The surface that this nanobody covered on its target, the UPF0102 protein CCDG5_1136 from Eubacteriales, was one face of a helix together with a neighbouring strand and nearby loops. Every structure and outcome described here was computed, and none came from an experiment.

Target sequence: MGRNSSGKIGEDAAAEFLTDKGWNIIERNYHTRQGEIDIIATFGGYIIFVEVKTRLENSLFLPREAVDQKKQAKLIQAALMYISSHEIGLLQPRFDVIEVIASKNKEIKQINLIENAFGL

Starting nanobody (VHH): EVQLVESGGGLVKPGGSLRLSCAASGFSLSGYDGFWFRQAPGKEREFVSAISNKGVPIYADSVKGRFTISRDNAKNSLYLQMNSLRAEDTAVYYCVTLDPDGDPDDDYWGQGTLVTVSS

Here is the predicted structure of the unmutated complex.
């Protein structure tokens, strides 16, 4: 595990947020040689591969980060590996992003779910 | 020399169809995952579809039900069948391959093929 403590707090907060929304989290930190998926969950006929982005609150004027196409491909490849090695039945794959905004004191200020983030 | 060469782009009317091809040379596609990305004028590149080395496909919601990704390992090629085309599908389409077992920095990208959907 190479994440700093802010990243782990962000991922824990994201997992709790999704659980509170009724999602069934089936795996966290699924690692492949090509990349890692932070959270894998099921909800509403979907299997959802979630990337968690944790940001410190300094100012809300910072632009949203553009999605790097190489990072997208690597995340999708990790999802393909999961699907190829697990039985997902009729579940439809989906890729979501959770943005977690935390203070320097590690207090969670805001959590944003962006559904279907790779097709936006 | 390792290459991915896309073809099959062109001008098509809304509601029409195109089939994109991606021919790999200098390596065997059979061990690789295949991808299509696209970039519309003035926009960031976006994911369209992927297919695992075992043939399992994934689609962006915007193209699901209209596009079909496929592979033919004997022809060392990746394909994208695009049906019910819309103006918003206008973009340069890029073929990408990644070795799921290889170095994370080793990926191959094509030069792209232009698809224009217009009256």
């Amino acid at each position: 595990m190479g994440r700093n403590s802010s990243g782990k707090i962000g991922e824990d907060a994201a997992a709790e947020f999704l659980t509170d929304k009724g999602w069934n989290i089936i795996e966290r930190n699924y690692h492949t040689r090509q990349g890692e998926i932070d959270i894998i969950a099921t909800f509403g006929g979907y299997i959802i591969f979630v990337e968690v982005k944790t940001r410190l609150e300094n100012s809300l004027f910072l632009p949203r980060e553009a999605v790097d196409q190489k990072k997208q491909a690597k995340l999708i490849q990790a999802a393909l590996m999961y699907i190829s090695s697990h039985e997902i039945g009729l579940l439809q794959p989906r890729f979501d992003v959770i943005e977690v905004i935390a203070s320097k004191n590690k207090e969670i200020k805001q959590i944003n779910l962006i559904e279907n983030a790779f097709g936006l | 020399e390792v290459q991915l060469v896309e073809s099959g782009g062109g001008l098509v009317k809304p509601g029409g169809s195109l089939r994109l091809s991606c021919a790999a040379s200098g390596f065997s596609l059979s061990g690789y995952d295949g991808f299509w990305f696209r970039q519309a004028p003035g926009k960031e590149r976006e994911f369209v579809s992927a297919i695992s080395n075992k043939g399992v496909p994934i689609y962006a919601d915007s193209v699901k039900g209209r596009f079909t990704i496929s592979r033919d390992n004997a022809k060392n090629s990746l394909y994208l069948q695009m049906n019910s085309l819309r103006a918003e599908d206008t973009a340069v389409y890029y073929c990408v391959t990644l070795d799921p077992d290889g170095d994370p920095d080793d990926d191959y990208w094509g030069q792209g093929t232009l698809v224009t959907v217009s009256s």

Residues are numbered sequentially along each chain, not by an antibody scheme. In the starting model, the target helix presented Ala73, Ile76, Leu80 and Ile83, with polar Gln77 among them and Lys70 and Lys74 toward one end. Target Pro93 and Phe95 extended the nonpolar surface, while a target loop carrying Arg33 and Gln34 met the binder's CDR3. Each mutant was made from and compared with the template, meaning the best design up to that point.

Binding with p.Asp99Leu/p.Pro104Glu was predicted to worsen. In the template's CDR3, Asp99 had a backbone hydrogen bond with target Gln34, and Pro104 lay against target Arg33 and had a backbone bond with target Lys74. The mutant could not be placed reliably, so its contacts were unknown. Losing the proline may have loosened the loop, but the two changes were not separated.

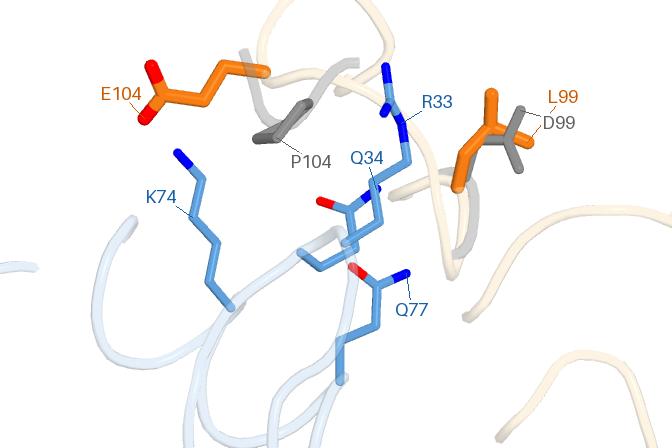
Binder changes p.Asp99Leu/p.Pro104Glu laid onto the template pose near target Arg33, Gln34, Lys74 and Gln77, with old side chains gray, new ones orange and target residues blue. In every panel, a dashed line is a polar contact in that particular model; only those that persist from model to model count as bonds in the text.

The computed annotation for p.Ile58His/p.Asp99Pro was strongly affinity-reducing. Binder Ile58, in CDR2, had sat in a hydrophobic patch formed by target Leu80, Ile83, Pro93 and Phe95. No dependable pose emerged for the mutant. A polar imidazole probably suited that patch poorly, and proline at binder position 99 could also have distorted the CDR3 backbone.

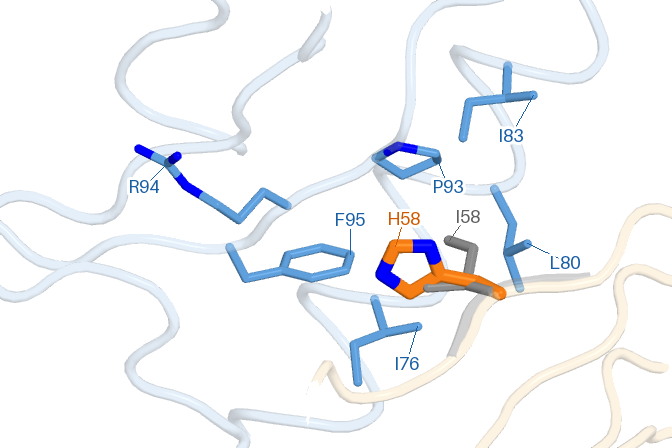
Binder p.Ile58His laid onto the template pose among target Leu80, Ile83, Pro93 and Phe95.

Predicted binding to the target under p.Ile58Leu/p.Asp99Ser/p.Pro100Ala/p.Asp101Tyr was greatly improved, and this mutant became the template. Binder Leu58 covered the same patch as isoleucine. In CDR3, position 99 switched its backbone hydrogen bond from target Gln34 to Gln77, Ala100 stayed peripheral, and Tyr101 kept the backbone bond with target Arg33. Elsewhere, binder Phe47 and Tyr59 gained backbone bonds with target Phe118 and Gln92 respectively, binder Leu98 reached target Lys74, and binder Asp61 lost its bond to target Asn116. Removing two acids and a proline may have let CDR3 settle better, though no single change could be credited.

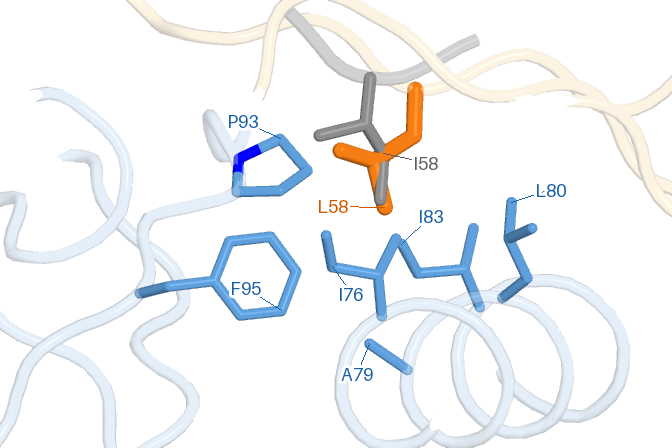
Binder p.Ile58Leu beside target Leu80, Ile83, Pro93 and Phe95.

Bearing p.Leu58Lys/p.Leu98Phe, the binder was expected to bind the target far less strongly. Its Leu58 had occupied the hydrophobic patch, and its Leu98, in CDR3, had rested on target Ala73, Lys74 and Gln77. The new arrangement was uncertain. Lysine would bring a charge into nonpolar surroundings, and phenylalanine may have been too bulky against the helix.

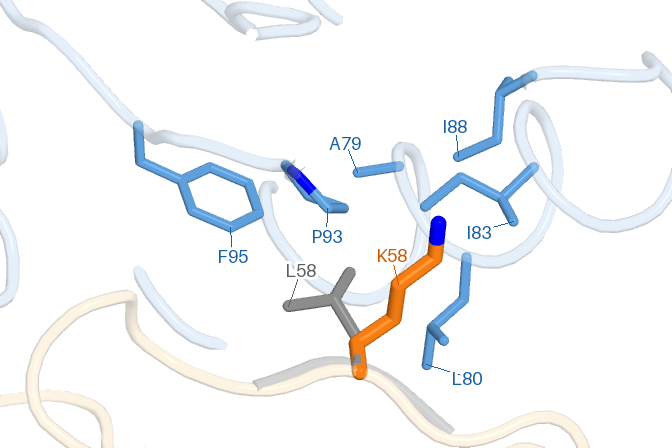
Binder p.Leu58Lys laid onto the template pose near target Leu80, Ile83, Pro93 and Phe95.

Swapping in p.Phe35Met/p.Pro57Trp/p.Leu98Glu/p.Asp105Trp left a much weaker predicted binder, with no trustworthy pose. In the template, Phe35 of CDR1 covered target Ala73, Ile76 and Gln77, sharing that stretch with binder Leu98. Binder Asp105 formed a salt bridge with target Lys70, and binder Pro57 only grazed target Leu80. Losing the ring, charging position 98 or breaking the ion pair could each have contributed.

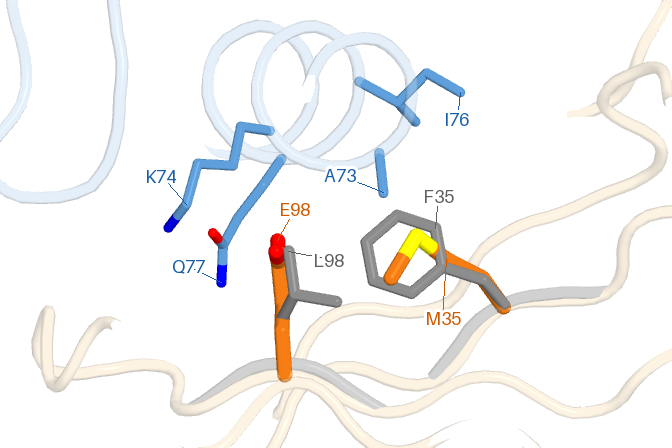
Binder p.Phe35Met/p.Leu98Glu laid onto the template pose against target Ala73, Lys74, Ile76 and Gln77.

The p.Asp33Leu/p.Asp107Lys changes seemed to hurt modelled binding badly. Binder Asp33, in CDR1, had hydrogen-bonded to target Gln77, and binder Asp107, in CDR3, had paired with target Lys70. The mutant's placement was unresolved, but a leucine side chain cannot hydrogen-bond, and lysine would plausibly turn an attraction into a repulsion.

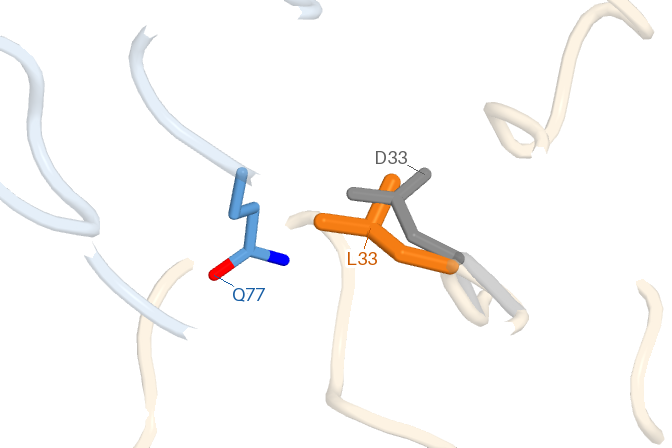
Binder p.Asp33Leu laid onto the template pose beside target Gln77.

Binding with p.Phe35Thr/p.Ser52Met was predicted to worsen sharply. Binder Phe35 had spanned the middle of the target helix, whereas Ser52 of CDR2 had hardly reached target Leu80. The mutant gave no reliable contacts to compare. Threonine was probably too small to replace the ring, although crowding by methionine could not be excluded.

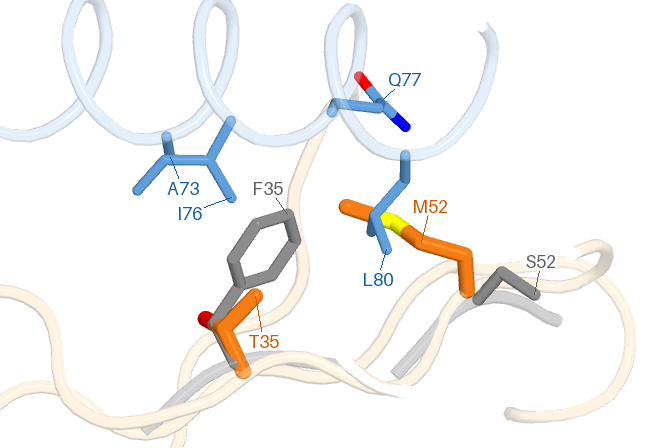
Binder p.Phe35Thr/p.Ser52Met laid onto the template pose near target Ala73, Ile76, Gln77 and Leu80.

For p.Phe35Val/p.Val56Met/p.Tyr59Leu/p.Leu98Thr, the computed annotation was a large loss of affinity, and the pose was doubtful. Binder Phe35 and Leu98, both previously against target Ala73 and Gln77, became short branched residues that may have left the helix poorly covered. The CDR2 changes might also have mattered, since Val56 had skimmed target Leu80, Ile83 and Ser84, and Tyr59 had made a backbone bond with target Gln92.

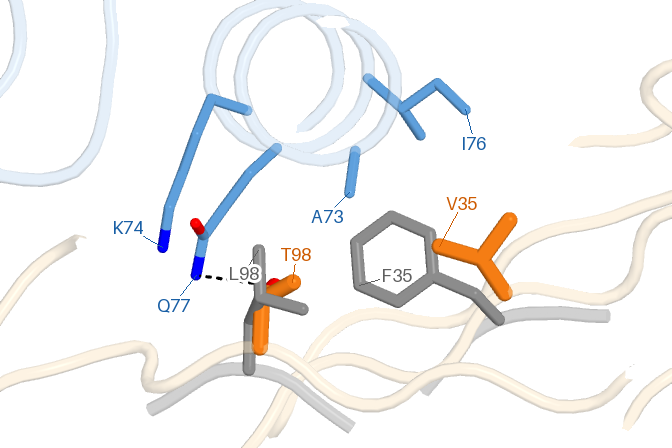
Binder p.Phe35Val/p.Leu98Thr with target Ala73, Lys74, Ile76 and Gln77.

Modelled binding under p.Asp33Gly/p.Tyr59Asn/p.Ser99Gly/p.Asp103Gly was severely impaired. Binder positions 33 and 99 lost their hydrogen bonds with target Gln77, position 59 lost its bond with target Gln92, and position 103 remained marginal. The pose shifted, bringing binder Phe35 onto target Leu80 and binder Val56 onto target Ile83, but costing framework Arg45, Phe47 and Lys64 interactions with target Gln69, Phe118 and Gln92 respectively. The added glycines may have made the loops too flexible to hold their place.

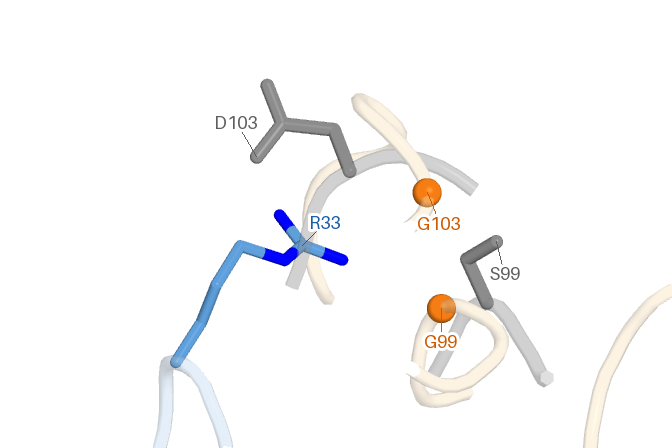
Binder p.Ser99Gly/p.Asp103Gly near target Arg33, with the template laid onto the new pose.

Bearing p.Leu98Thr/p.Gly102Tyr, the nanobody was predicted to bind much less strongly and could not be positioned with confidence. Threonine offered less nonpolar surface than its Leu98 had laid on target Ala73, Lys74 and Gln77. Its Gly102 had made backbone bonds with target Arg33 and Gln34, in a part of CDR3 that perhaps could not accommodate a large side chain.

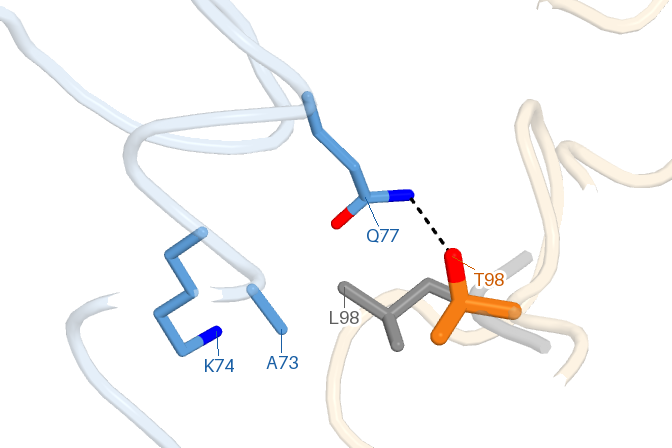
Binder p.Leu98Thr with target Ala73, Lys74 and Gln77.

Swapping in p.Asp33Gln/p.Pro104Ser was expected to leave a far weaker binder. The template's Asp33 had bonded to target Gln77, and its Pro104 had a backbone bond with target Lys74. No clear pose showed what became of either. Glutamine can still hydrogen-bond, so the length or charge of aspartate may have mattered, or else the stiffness of proline.

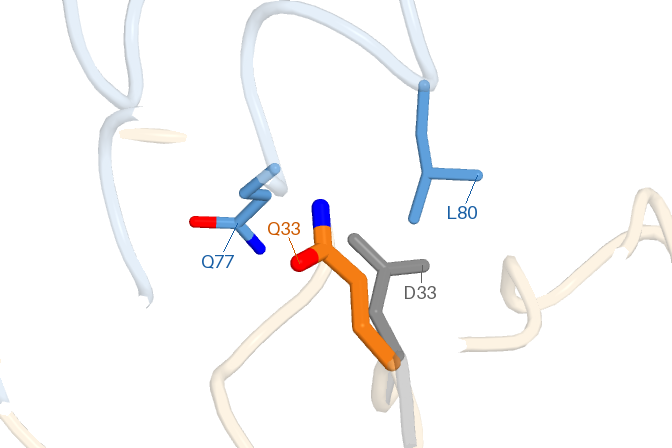
Binder p.Asp33Gln laid onto the template pose near target Gln77 and Leu80.

The p.Ser52Gly/p.Leu58Gly/p.Asp103Lys/p.Asp105Leu changes appeared to do great harm to computed binding and left the pose uncertain. Glycine at binder position 58 removed the side chain that had filled the hydrophobic patch, and leucine at 105 could not pair with target Lys70. These seemed likelier causes than the changes at binder Ser52 and Asp103, which had scarcely met the target.

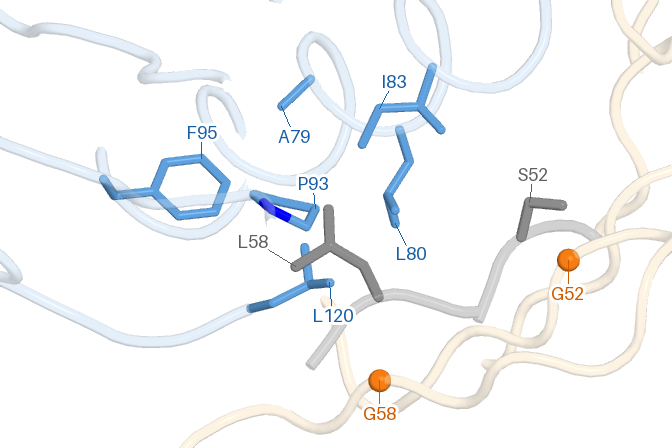
Binder p.Ser52Gly/p.Leu58Gly with target Leu80, Ile83, Pro93 and Phe95.

Binding with p.Tyr59His/p.Ser99Asn/p.Tyr101Trp/p.Gly102Met worsened greatly in the prediction. All four binder positions had taken part in backbone hydrogen bonds: 59 with target Gln92, 99 with target Gln77, and 101 and 102 with the target's Arg33 loop. Such bonds depend on local shape, but without a credible mutant pose the contacts did not explain the loss.

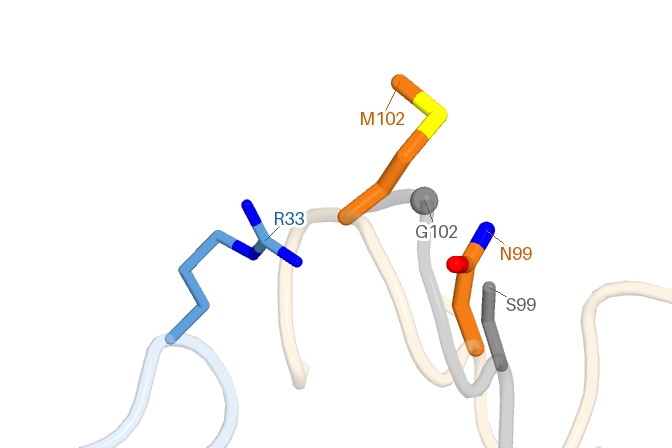
Binder p.Ser99Asn/p.Gly102Met with target Arg33.

The predicted annotation for p.Tyr101Asn/p.Gly102Arg was affinity-reducing. Both binder positions lost their backbone bonds with target Arg33. Binder Asn101 only brushed the loop, while binder Arg102 kept the bond with target Gln34. Replacing glycine may have reshaped CDR3, and a positive charge near target Arg33 could have added repulsion.

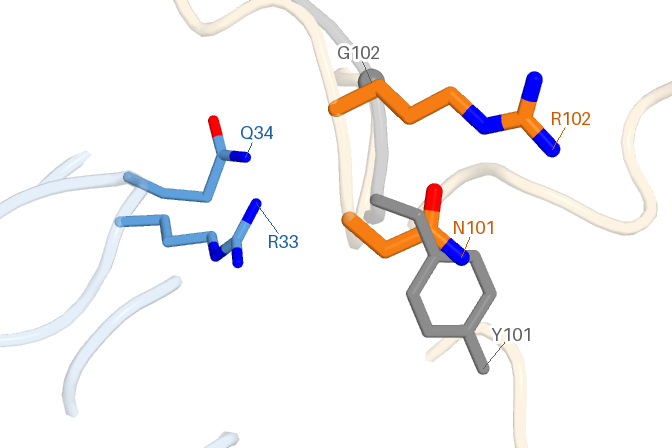
Binder p.Tyr101Asn/p.Gly102Arg with target Arg33 and Gln34.

Expected binding to the target under p.Leu58Phe/p.Ser99Gln was heavily impaired, and no convincing complex formed. Phenylalanine is hydrophobic, but its rigid ring may not have fitted where binder Leu58 met target Leu80, Ile83, Pro93 and Phe95. Alternatively, the longer glutamine could have disturbed CDR3 where Ser99 had its backbone bond with target Gln77.

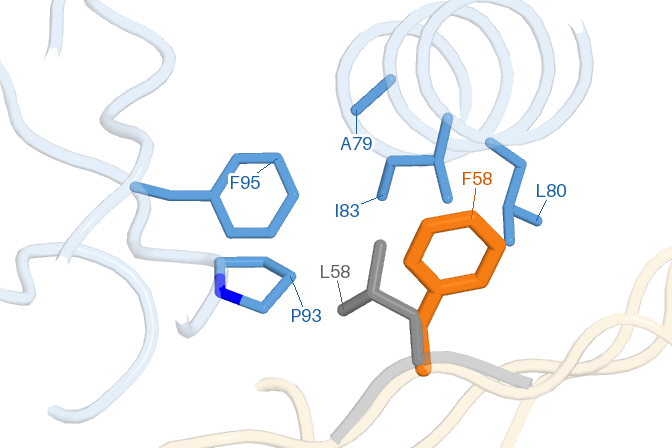
Binder p.Leu58Phe laid onto the template pose among target Leu80, Ile83, Pro93 and Phe95.

Bearing p.Pro57Ile/p.Leu58Ile, the binder was predicted to bind more strongly, and both changes were kept. Its Ile57, like proline, only grazed target Leu80, while Ile58, the starting residue, held the hydrophobic patch and added target Ala79. Binder Ser52 closed onto target Leu80, and binder Val56 onto target Leu80 and Ile83, although binder Gly102 and Pro104 lost backbone bonds with target Gln34 and Lys74 respectively. Removing proline may have let CDR2 lie closer to the helix, but neither change was tested alone.

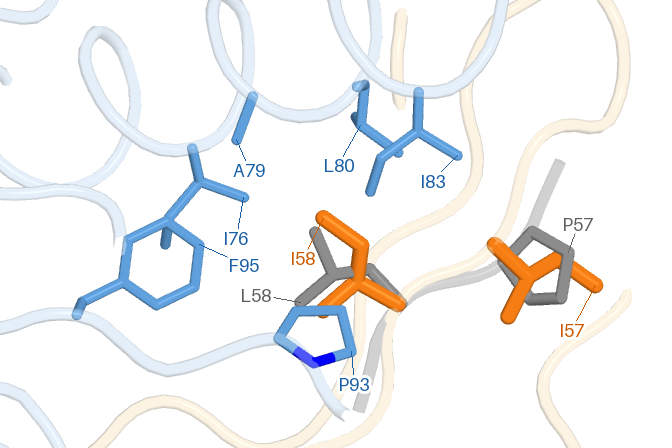
Binder p.Pro57Ile/p.Leu58Ile with target Ala79, Leu80, Ile83, Pro93 and Phe95.

That mutant was the best design overall, differing from the start by p.Pro57Ile/p.Asp99Ser/p.Pro100Ala/p.Asp101Tyr. Its predicted binding was far better than the start's, and its interface was modelled with moderate confidence.

Final nanobody: EVQLVESGGGLVKPGGSLRLSCAASGFSLSGYDGFWFRQAPGKEREFVSAISNKGVIIYADSVKGRFTISRDNAKNSLYLQMNSLRAEDTAVYYCVTLSAYGDPDDDYWGQGTLVTVSS

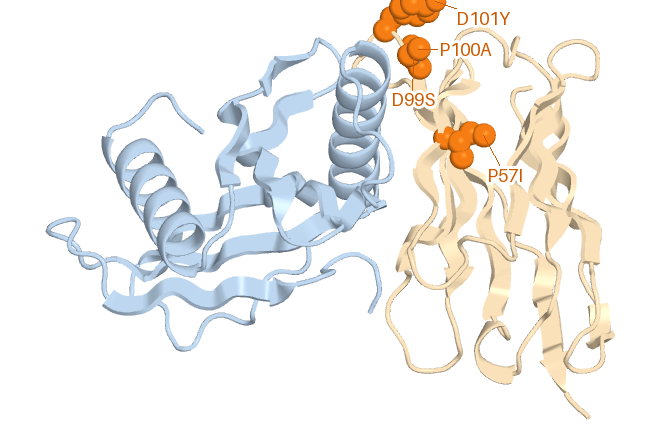
The final complex, with the target pale blue, the binder pale orange and side chains that differ from the start as orange spheres.

The predictions favored a binder that covered the target helix with well-fitted nonpolar side chains: isoleucine or leucine at 58 for the patch around target Leu80 and Phe95, supported by binder Val56, and phenylalanine at 35 with leucine at 98 over target Ala73 and Gln77. Around these, the best design kept aspartate at 33 for target Gln77, an acid at 107 for target Lys70, and framework Arg45 and Phe47 against target Gln69 and Phe118. The preferred loops had Ile57 in CDR2 and small residues at 99 and 100 in CDR3, followed by Tyr101, Gly102 and Pro104.

The predictions disfavored mutants with a charged, polar, aromatic or absent side chain at binder position 58, a smaller residue at 35, a polar or bulkier one at 98, or a large one at 102, as well as those that replaced binder Asp33, Asp105 or Asp107. Because every mutant carried several changes, these preferences remained inferences from combinations.